The target is the uncharacterized protein YhaI from Bacillus subtilis.

Target sequence: MDSMDHRIERLEYYIQLLVKTVDMDRYPFYALLIDKGLSKEEGEAVMRICDELSEELATQKAQGFVTFDKLLALFAGQLNEKLDVHETIFALYEQGLYQELMEVFIDIMKHFD

Starting minibinder sequence: SPRELKKRLERAAYNQDIAFKAFKASDDAGNVELYKAFADIEKKIKALLEELEEEIAELEAATGIPN

This is the structural model for those sequences.
Amino acid sequence: MDSMDHRIERLEYYIQLLVKTVDMDRYPFYALLIDKGLSKEEGEAVMRICDELSEELATQKAQGFVTFDKLLALFAGQLNEKLDVHETIFALYEQGLYQELMEVFIDIMKHFD
Amino acid sequence: SPRELKKRLERAAYNQDIAFKAFKASDDAGNVELYKAFADIEKKIKALLEELEEEIAELEAATGIPN
Repeated sequence: MDSMDHRIERLEYYIQLLVKTVDMDRYPFYALLIDKGLSKEEGEAVMRICDELSEELATQKAQGFVTFDKLLALFAGQLNEKLDVHETIFALYEQGLYQELMEVFIDIMKHFD
Repeated sequence: SPRELKKRLERAAYNQDIAFKAFKASDDAGNVELYKAFADIEKKIKALLEELEEEIAELEAATGIPN
């Protein structure tokens, strides 16, 4: 009988094999979550940050704002420490998640090269 | 430690769920043999997760202090 630790290691290996059989190039944010070892709660927290900032973006646009640097600063300040800000933004964008918000963030980042 | 093993299991369950969602959305989900192989692997993973979760709960109960 394998030890509990060995069985968990085998489970983790099976999941790596499963991920390799899926075309994760189409799901770069999901791939990022797996690669960085985020839990469900941590991954959902990232999505909640994006939900809240997307609502704030819509509100600010309706109020006539045309610059949104503060939203990127809020995103960077709240993002899980396991995740890189630039990498996460591009992963979300390429997966088609939070497109309007991510386009704004990418535009801001281009101006600060 | 039981806490670290529990965290590893929680991550494993999440990663499996993510992989299955990605597979179902892909063109490959229409391939009957590939879908069947994927579903078989998922079934084995879920069974092992269930087994390990029960064993950790038993270990925690055995080491717990009554209030």

All structures and outcomes here are computed rather than measured, with each change in binding reflecting how a structure prediction model rates that mutant's interface.

## Mutant 1

Q: What happens when the binder's first helix takes two swaps, Leu5→Ile and Ala22→Leu?

A: The mutant comes out behind in the prediction, so the starting design remains the parent sequence. There, Leu5 rests against target Met4 and Ile8, and Ala22 against target Tyr27. The mutant cannot be placed reliably on the target, leaving its contacts unknown. A branch near the backbone at 5 or extra bulk at 22 could be responsible.

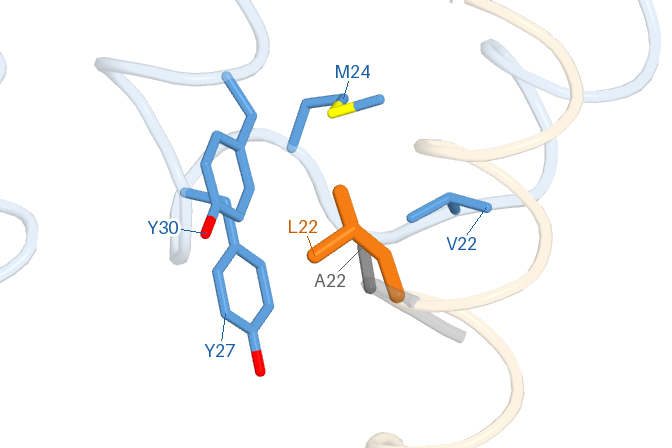
Ala22→Leu, with the old side chain in gray, the new one in orange, and target Val22, Met24, Tyr27 and Tyr30 in blue. These views use one predicted model apiece and draw its polar contacts as dashes; the discussion ignores those that don't recur across predictions.

## Mutant 2

Q: How about Gln16→Phe in the first helix, with Leu52→Glu in the second?

A: The pair is predicted to be neutral and is not kept. Gln16 only grazes target Ile15 and Leu18, whereas phenylalanine packs against both. Meanwhile, Leu52's contacts with target Met4, Arg7 and Ile8 dwindle to a glutamate brushing Met4. A hydrophobic gain at one site may cancel a loss at the other.

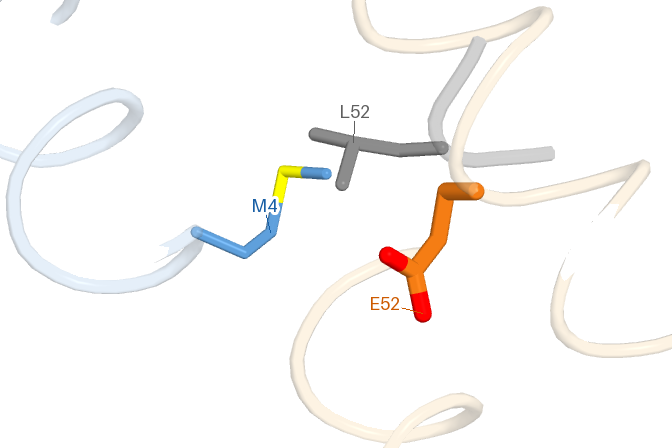
Leu52→Glu beside target Met4, with the old binder laid onto the new pose.

## Mutant 3

Q: Does Asp27→Gln, in the loop between the binder's helices, make a difference?

A: It is predicted to be deleterious, and aspartate stays. Asp27 has only a glancing contact with target Arg26, yet the glutamine version yields no trustworthy complex. Opposite charges attract without tight packing, so removing the acid may cost more than that light contact suggests.

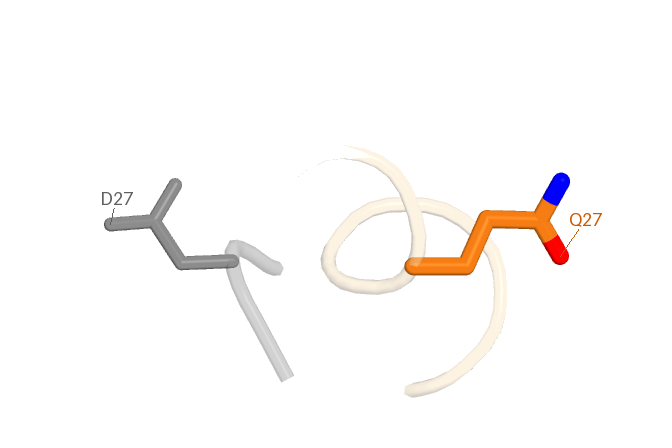
Asp27→Gln, with the old binder overlaid on the new pose and no target residue near enough to draw.

## Mutant 4

Q: One step back along the loop, what does Ser26→Trp do?

A: This swap comes out behind in the prediction and is dropped. Serine just reaches target Arg26 and Tyr27, while with tryptophan the binder's position becomes uncertain. Perhaps the loop cannot accommodate so large a ring.

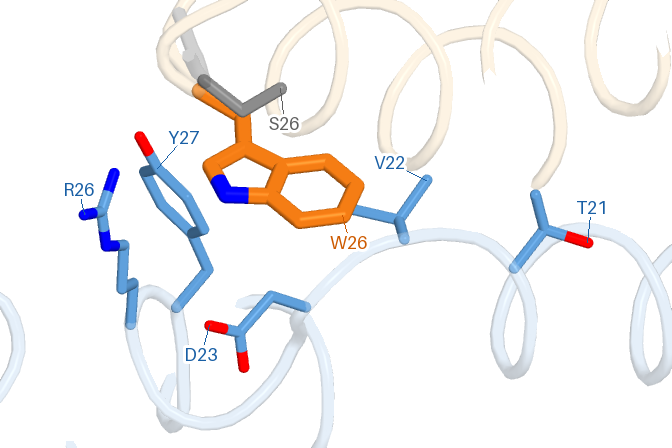
Ser26→Trp with target Thr21, Val22, Asp23, Arg26 and Tyr27.

## Mutant 5

Q: Suppose Ala22→Leu is paired with Leu5→Tyr in the first helix. What then?

A: The combination is predicted to be deleterious, and the parent sequence stands. Both swaps enlarge a contacting side chain, since Leu5 meets target Met4 and Ile8 and Ala22 meets target Tyr27. No dependable pose emerges. Leucine at 22 is shared with mutant 1, which makes it a suspect without isolating it.

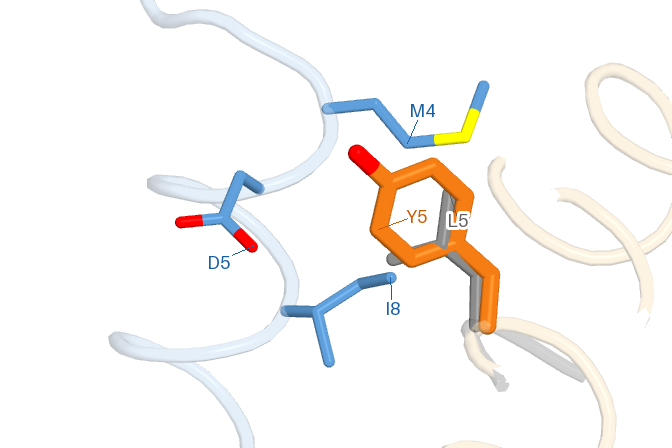
Leu5→Tyr near target Met4, Asp5 and Ile8, with the old binder superimposed on the new pose.

## Mutant 6

Q: How does Arg11→Asn, in the first helix, fare on its own?

A: In the prediction it falls behind, so arginine is retained. Arg11 lies against Gly37 in a target loop, and the mutant's placement is too doubtful to assign contacts. Asparagine is both uncharged and much shorter, and may simply fail to reach that loop.

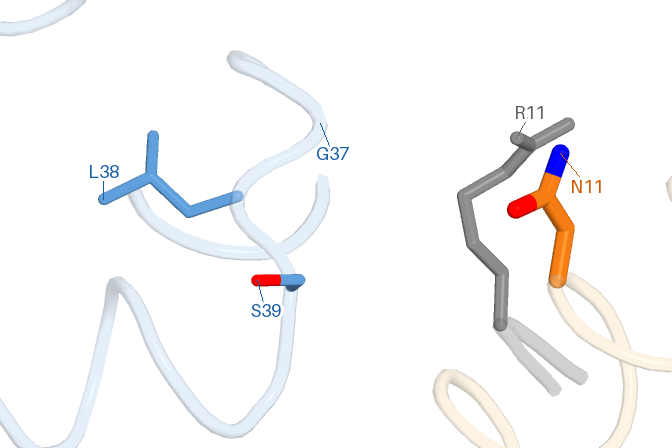
Arg11→Asn with target Gly37, Leu38 and Ser39.

## Mutant 7

Q: What if the first helix loses one ring and gains another, through Tyr14→Glu and Ala22→Tyr?

A: The predicted effect is deleterious, and neither swap is kept. Binder Tyr14 spans target Leu33, Ser39 and Lys40, while Ala22 sits against target Tyr27. The mutant has no convincing pose. Glutamate could in principle pair with Lys40, but it lacks the ring's broad surface, and tyrosine at 22 may add crowding.

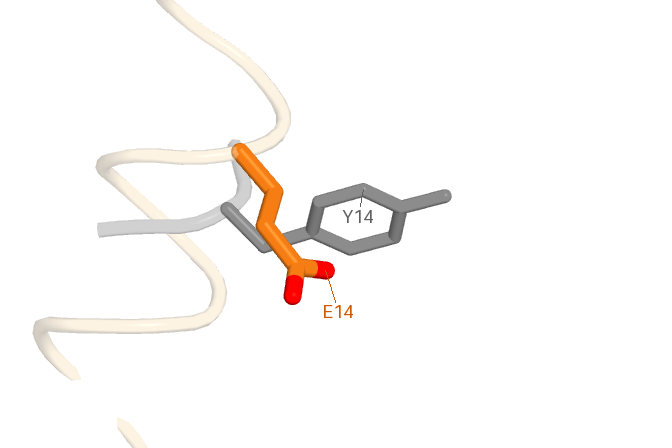
Tyr14→Glu, with the old binder laid onto the new pose and no target residue within drawing distance.

## Mutant 8

Q: Now combine Tyr14→Glu with Asp27→Trp in the loop, plus Phe38→Val and Leu48→Gln in the second helix. Where does that land?

A: It lands behind in the prediction and is set aside. In the parent sequence, Phe38 contacts target Leu18 and Val22, and Leu48 contacts target Arg7 and Leu11. Both sites lose nonpolar surface, as does position 14, and the acid near target Arg26 disappears. With the modelled complex unreliable, these costs cannot be separated.

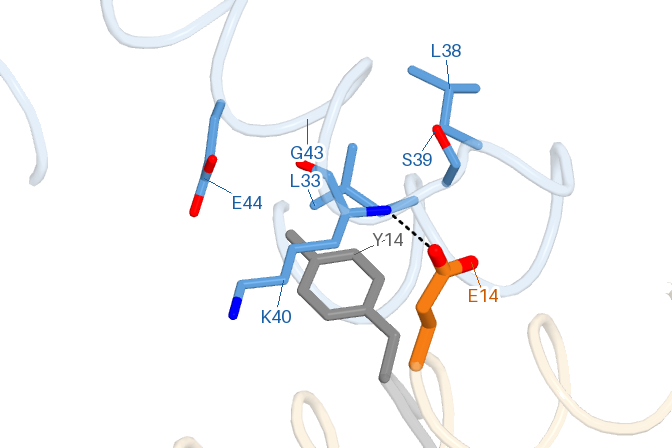
Tyr14→Glu with target Leu33, Leu38, Ser39, Lys40, Gly43 and Glu44.

## Mutant 9

Q: What does a modest enlargement in the first helix, Ala19→Val, bring?

A: It comes out level in the prediction, so alanine stays. Either side chain touches target Leu18, and valine finds no additional partner. Elsewhere, binder Arg11 gains a salt bridge to target Glu12 and a hydrogen bond to the backbone of target Gly37, while binder Ile18 loses target Leu33. New contacts need not add up to a better design.

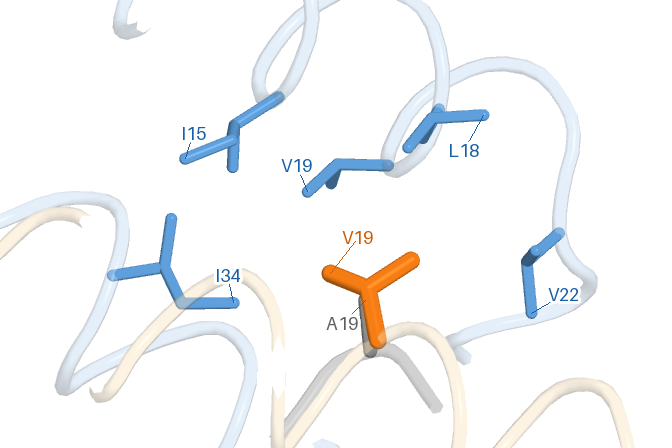
Ala19→Val among target Ile15, Leu18, Val19, Val22 and Ile34.

## Mutant 10

Q: What follows from Asn15→Leu and Ala22→Met in the first helix, with Ile45→Trp and Glu55→Ser in the second?

A: The set is predicted to be deleterious and is discarded. Before the swaps, Asn15 touches target Ile34, Ala22 touches target Tyr27, and Glu55 pairs with target Arg7. Ile45 nestles among target Leu11, Tyr14, Ile15 and Leu18. Afterward the binder finds no clear seat. Tryptophan may overfill that hydrophobic patch, though any of the four swaps could contribute.

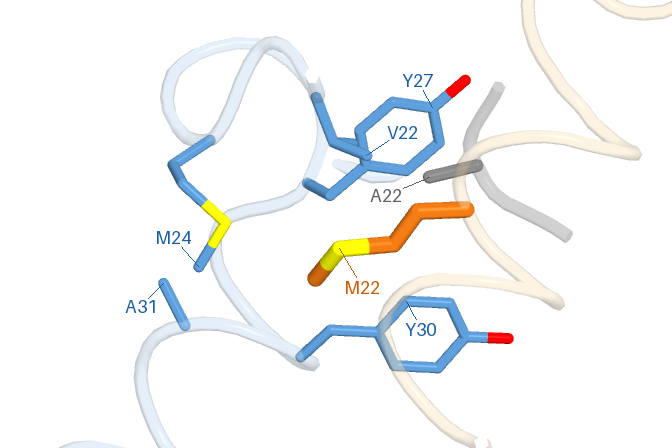
Ala22→Met with target Val22, Met24, Tyr27, Tyr30 and Ala31.

## Mutant 11

Q: And one swap in each helix, Tyr14→Ile with Glu55→Gln?

A: This mutant trails the parent sequence in the prediction and goes no further. It removes the ring lying across target Leu33, Ser39 and Lys40, along with the charge that pairs with target Arg7, and its own contacts cannot be trusted. Every mutant so far that lacks binder Tyr14 comes out behind, suggesting that the ring matters, although none changes it alone.

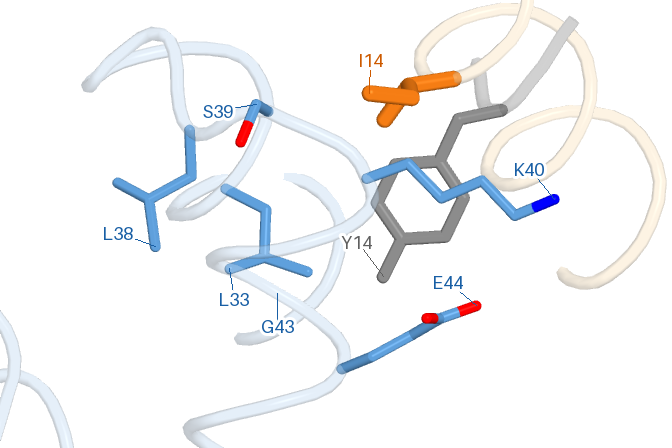
Tyr14→Ile with target Leu33, Leu38, Ser39, Lys40, Gly43 and Glu44.

## Mutant 12

Q: What do Ile45→Leu and Glu55→Tyr, both in the second helix, do together?

A: They come out far ahead in the prediction, giving a new parent sequence. Leu45 keeps isoleucine's contacts with target Leu11 and Ile15 but not those with target Tyr14 and Leu18, and binder Ile41 picks up target Tyr14. Tyr55 gives up the salt bridge to target Arg7 and has no lasting partner.

These contacts do not readily explain so large a gain. Leucine suits a helix better than isoleucine and may seat this one more comfortably, but the credit belongs to the pair.

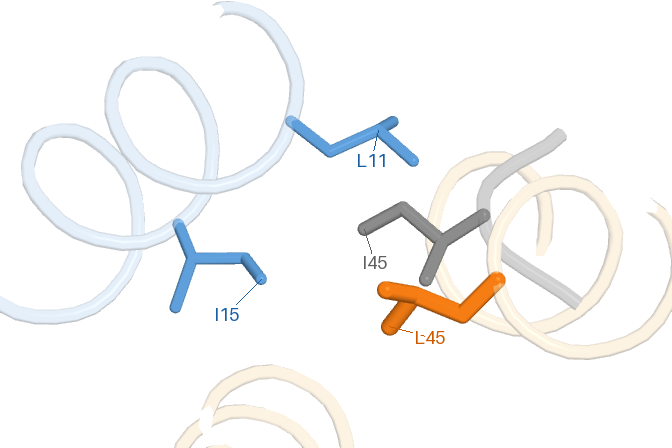
Ile45→Leu against target Leu11 and Ile15, with the old binder overlaid on the new pose.

## Mutant 13

Q: On this parent sequence, what is the effect of Asp27→Trp in the loop and Leu45→Met in the second helix?

A: The prediction is strongly deleterious, and both swaps are dropped. Met45 touches the same target residues as leucine, Leu11 and Ile15. Trp27 grazes target Thr21, where aspartate grazed target Arg26. Methionine's flexible chain may be costlier to hold in place, and losing the loop's acid is also a plausible cause, given mutant 3.

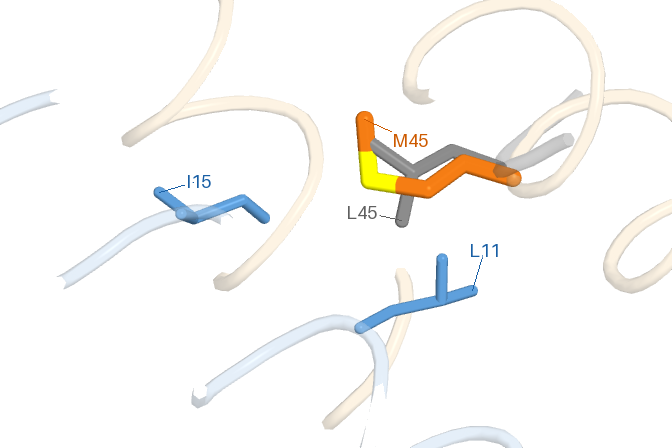
Leu45→Met against target Leu11 and Ile15.

## Mutant 14

Q: Ile18→Leu, in the binder's first helix, exchanges one isomer for another. What would you expect?

A: It is predicted to be strongly beneficial and enters the parent sequence. Both isomers pack against target Tyr30, Leu33 and Ile34, and the one new contact is between binder Ala22 and target Met24. Because the swap stands alone, the gain is its own. Moving the branch away from the backbone probably improves the fit to this hydrophobic patch, or favors the helix that presents it.

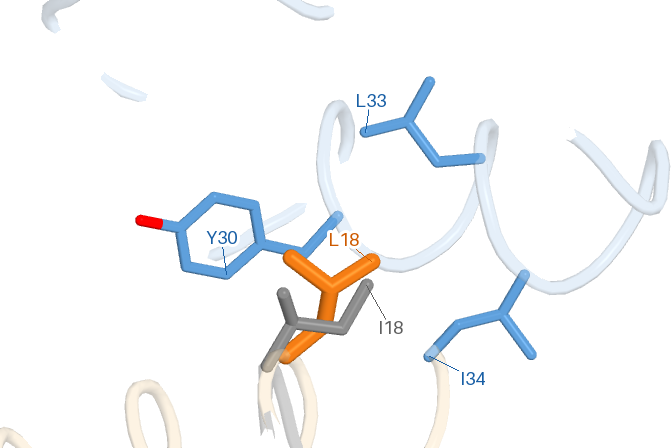
Ile18→Leu against target Tyr30, Leu33 and Ile34.

## Mutant 15

Q: How do Asn15→Asp in the first helix and Lys44→Leu in the second compare with the parent sequence?

A: The prediction is about even, and neither is carried forward. Position 15 still meets target Ile34, and position 44 still meets target Leu11. Lysine's long hydrocarbon stem may already supply much of what leucine offers. Elsewhere the changes run both ways, with the backbone of binder Ala25 gaining a hydrogen bond to target Arg26 as binder Arg11 loses one to target Gly37.

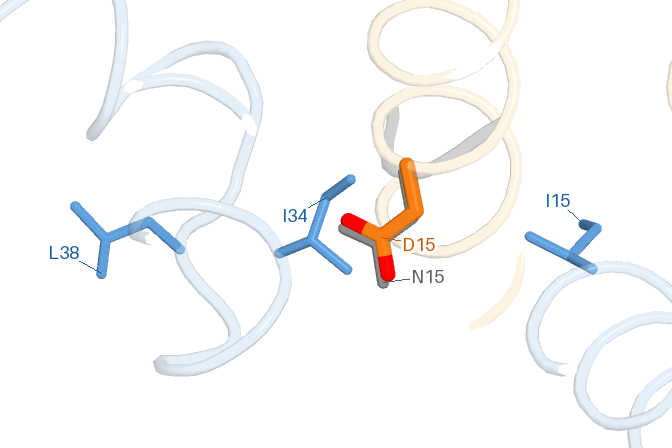
Asn15→Asp with target Ile15, Ile34 and Leu38.

## Mutant 16

Q: Take Gln16→Phe and Leu18→Ile in the first helix, with Lys44→Glu and Leu52→Val in the second. Which way does it go?

A: The mutant comes out far behind in the prediction, leaving the parent sequence unchanged. Phe16 adds target Leu18 to glutamine's contact with target Ile15, and Glu44 stays on target Leu11. However, binder Ile18 loses target Leu33, and the shorter Val52 scarcely reaches target Met4. Reversing mutant 14 likely explains much of the drop, though the other swaps may share in it.

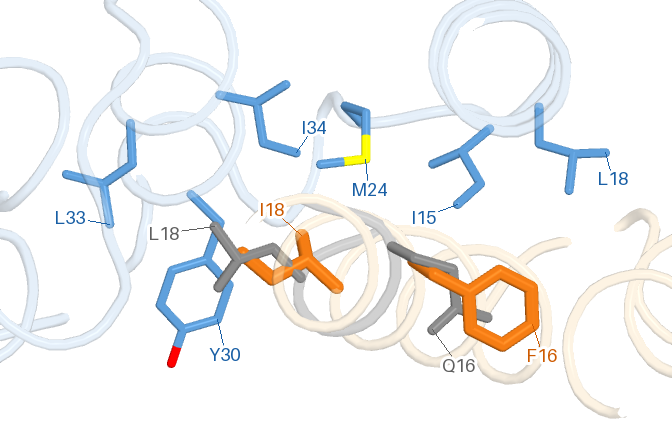
Leu18→Ile and Gln16→Phe with target Ile15, Leu18, Met24, Tyr30, Leu33 and Ile34.

## Mutant 17

Q: What about Gln16→Leu, Asp17→Glu and Ala25→Glu in the first helix, with Ile41→Thr in the second?

A: Together they edge slightly ahead in the prediction, and all four join the parent sequence. Asp17 has no stable target partner, but glutamate, one carbon longer, forms a salt bridge with target Lys40. The others keep their partners: Leu16 on target Ile15, Glu25 on target Tyr27, and Thr41 on target Tyr14, Ile15 and Leu18. The bridge may help, offset in part by lost packing such as binder Phe38 on target Val22, but no swap is isolated.

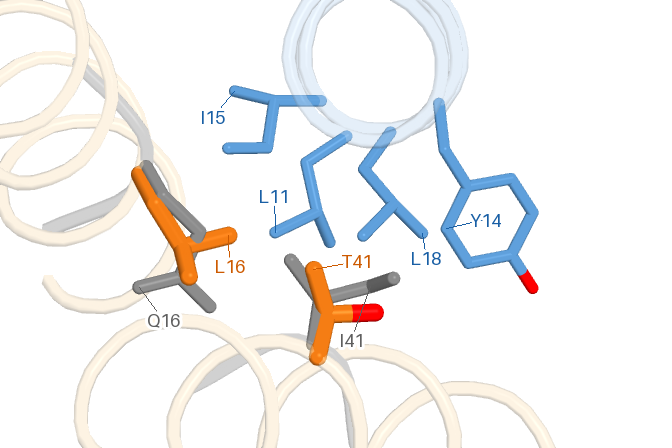
Ile41→Thr and Gln16→Leu with target Leu11, Tyr14, Ile15 and Leu18.

## Mutant 18

Q: If Arg11→Gln takes an arginine from the first helix and Tyr55→Arg adds one to the second, what results?

A: The outcome is predicted to be neutral, so the parent sequence holds. Arg11 hydrogen-bonds to the backbone of target Gly37, and Gln11 bonds to that of neighboring Leu38 instead. Arg55 only skims target Met4, where tyrosine had no consistent contact. Set beside asparagine in mutant 6, this hints that reach matters more than charge at 11, although the backgrounds differ.

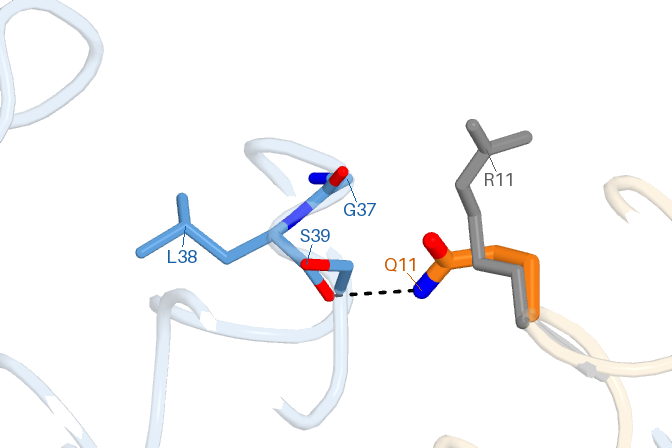
Arg11→Gln with target Gly37, Leu38 and Ser39.

## Mutant 19

Q: How does Glu25→Trp fare at the end of the first helix?

A: It is predicted to be deleterious, and glutamate stays. Glu25 lies against target Tyr27, which the larger tryptophan hardly touches. Some packing appears elsewhere, including binder Leu45 on target Leu11, but binder Arg8 loses its salt bridge to target Asp5 and binder Leu9 leaves target Ile8. The bulky ring may shift the helix instead of stacking on the tyrosine.

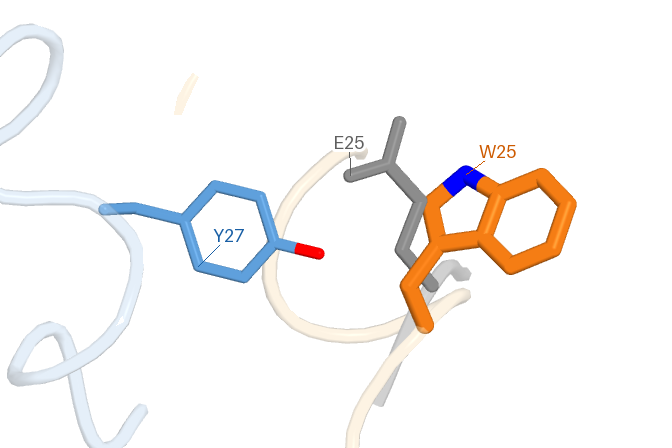
Glu25→Trp beside target Tyr27.

## What the target wants

The best design overall is mutant 17, which comes out far ahead of the start in the prediction and has a confidently modelled interface. It carries Gln16→Leu, Asp17→Glu, Ile18→Leu, Ala25→Glu, Ile41→Thr, Ile45→Leu and Glu55→Tyr.

Final sequence: SPRELKKRLERAAYNLELAFKAFKESDDAGNVELYKAFADTEKKLKALLEELEEYIAELEAATGIPN

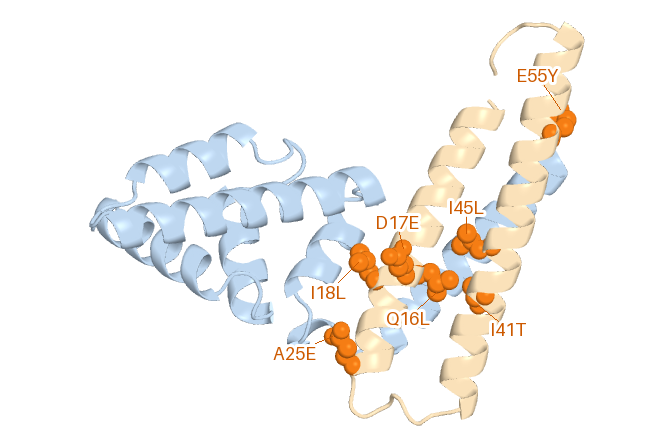
The whole final complex, with the target in pale blue, the binder in pale orange, and side chains that differ from the start as orange spheres.

The predictions favor a hydrophobic center in which shape counts. The clearest preference is for leucine over isoleucine at binder position 18, against target Tyr30, Leu33 and Ile34, with binder Tyr14 alongside. Binder Leu5, Leu9, Leu16, Phe38, Thr41 and Leu48 cover the target's helical face from Met4 to Leu18. Leucine is also favored at 45, though it arrives together with Tyr55 and is not among the final model's steady contacts.

Around that center, the favored design matches charges: binder Arg8 with target Asp5 and Glu12, Glu17 with target Lys40, Asp27 with target Arg26, and Glu51 with target Arg7. Binder position 11 appears to need a polar side chain long enough to reach the target's loop backbone, whereas the salt bridge from 55 is dispensable.

The predictions disfavor removing the binder's acid at 27, shortening 11 to asparagine, or placing tryptophan at 25 or 26. On the weaker evidence of combined swaps, they also favor keeping the ring at 14, keeping 22 small, and avoiding methionine or tryptophan at 45.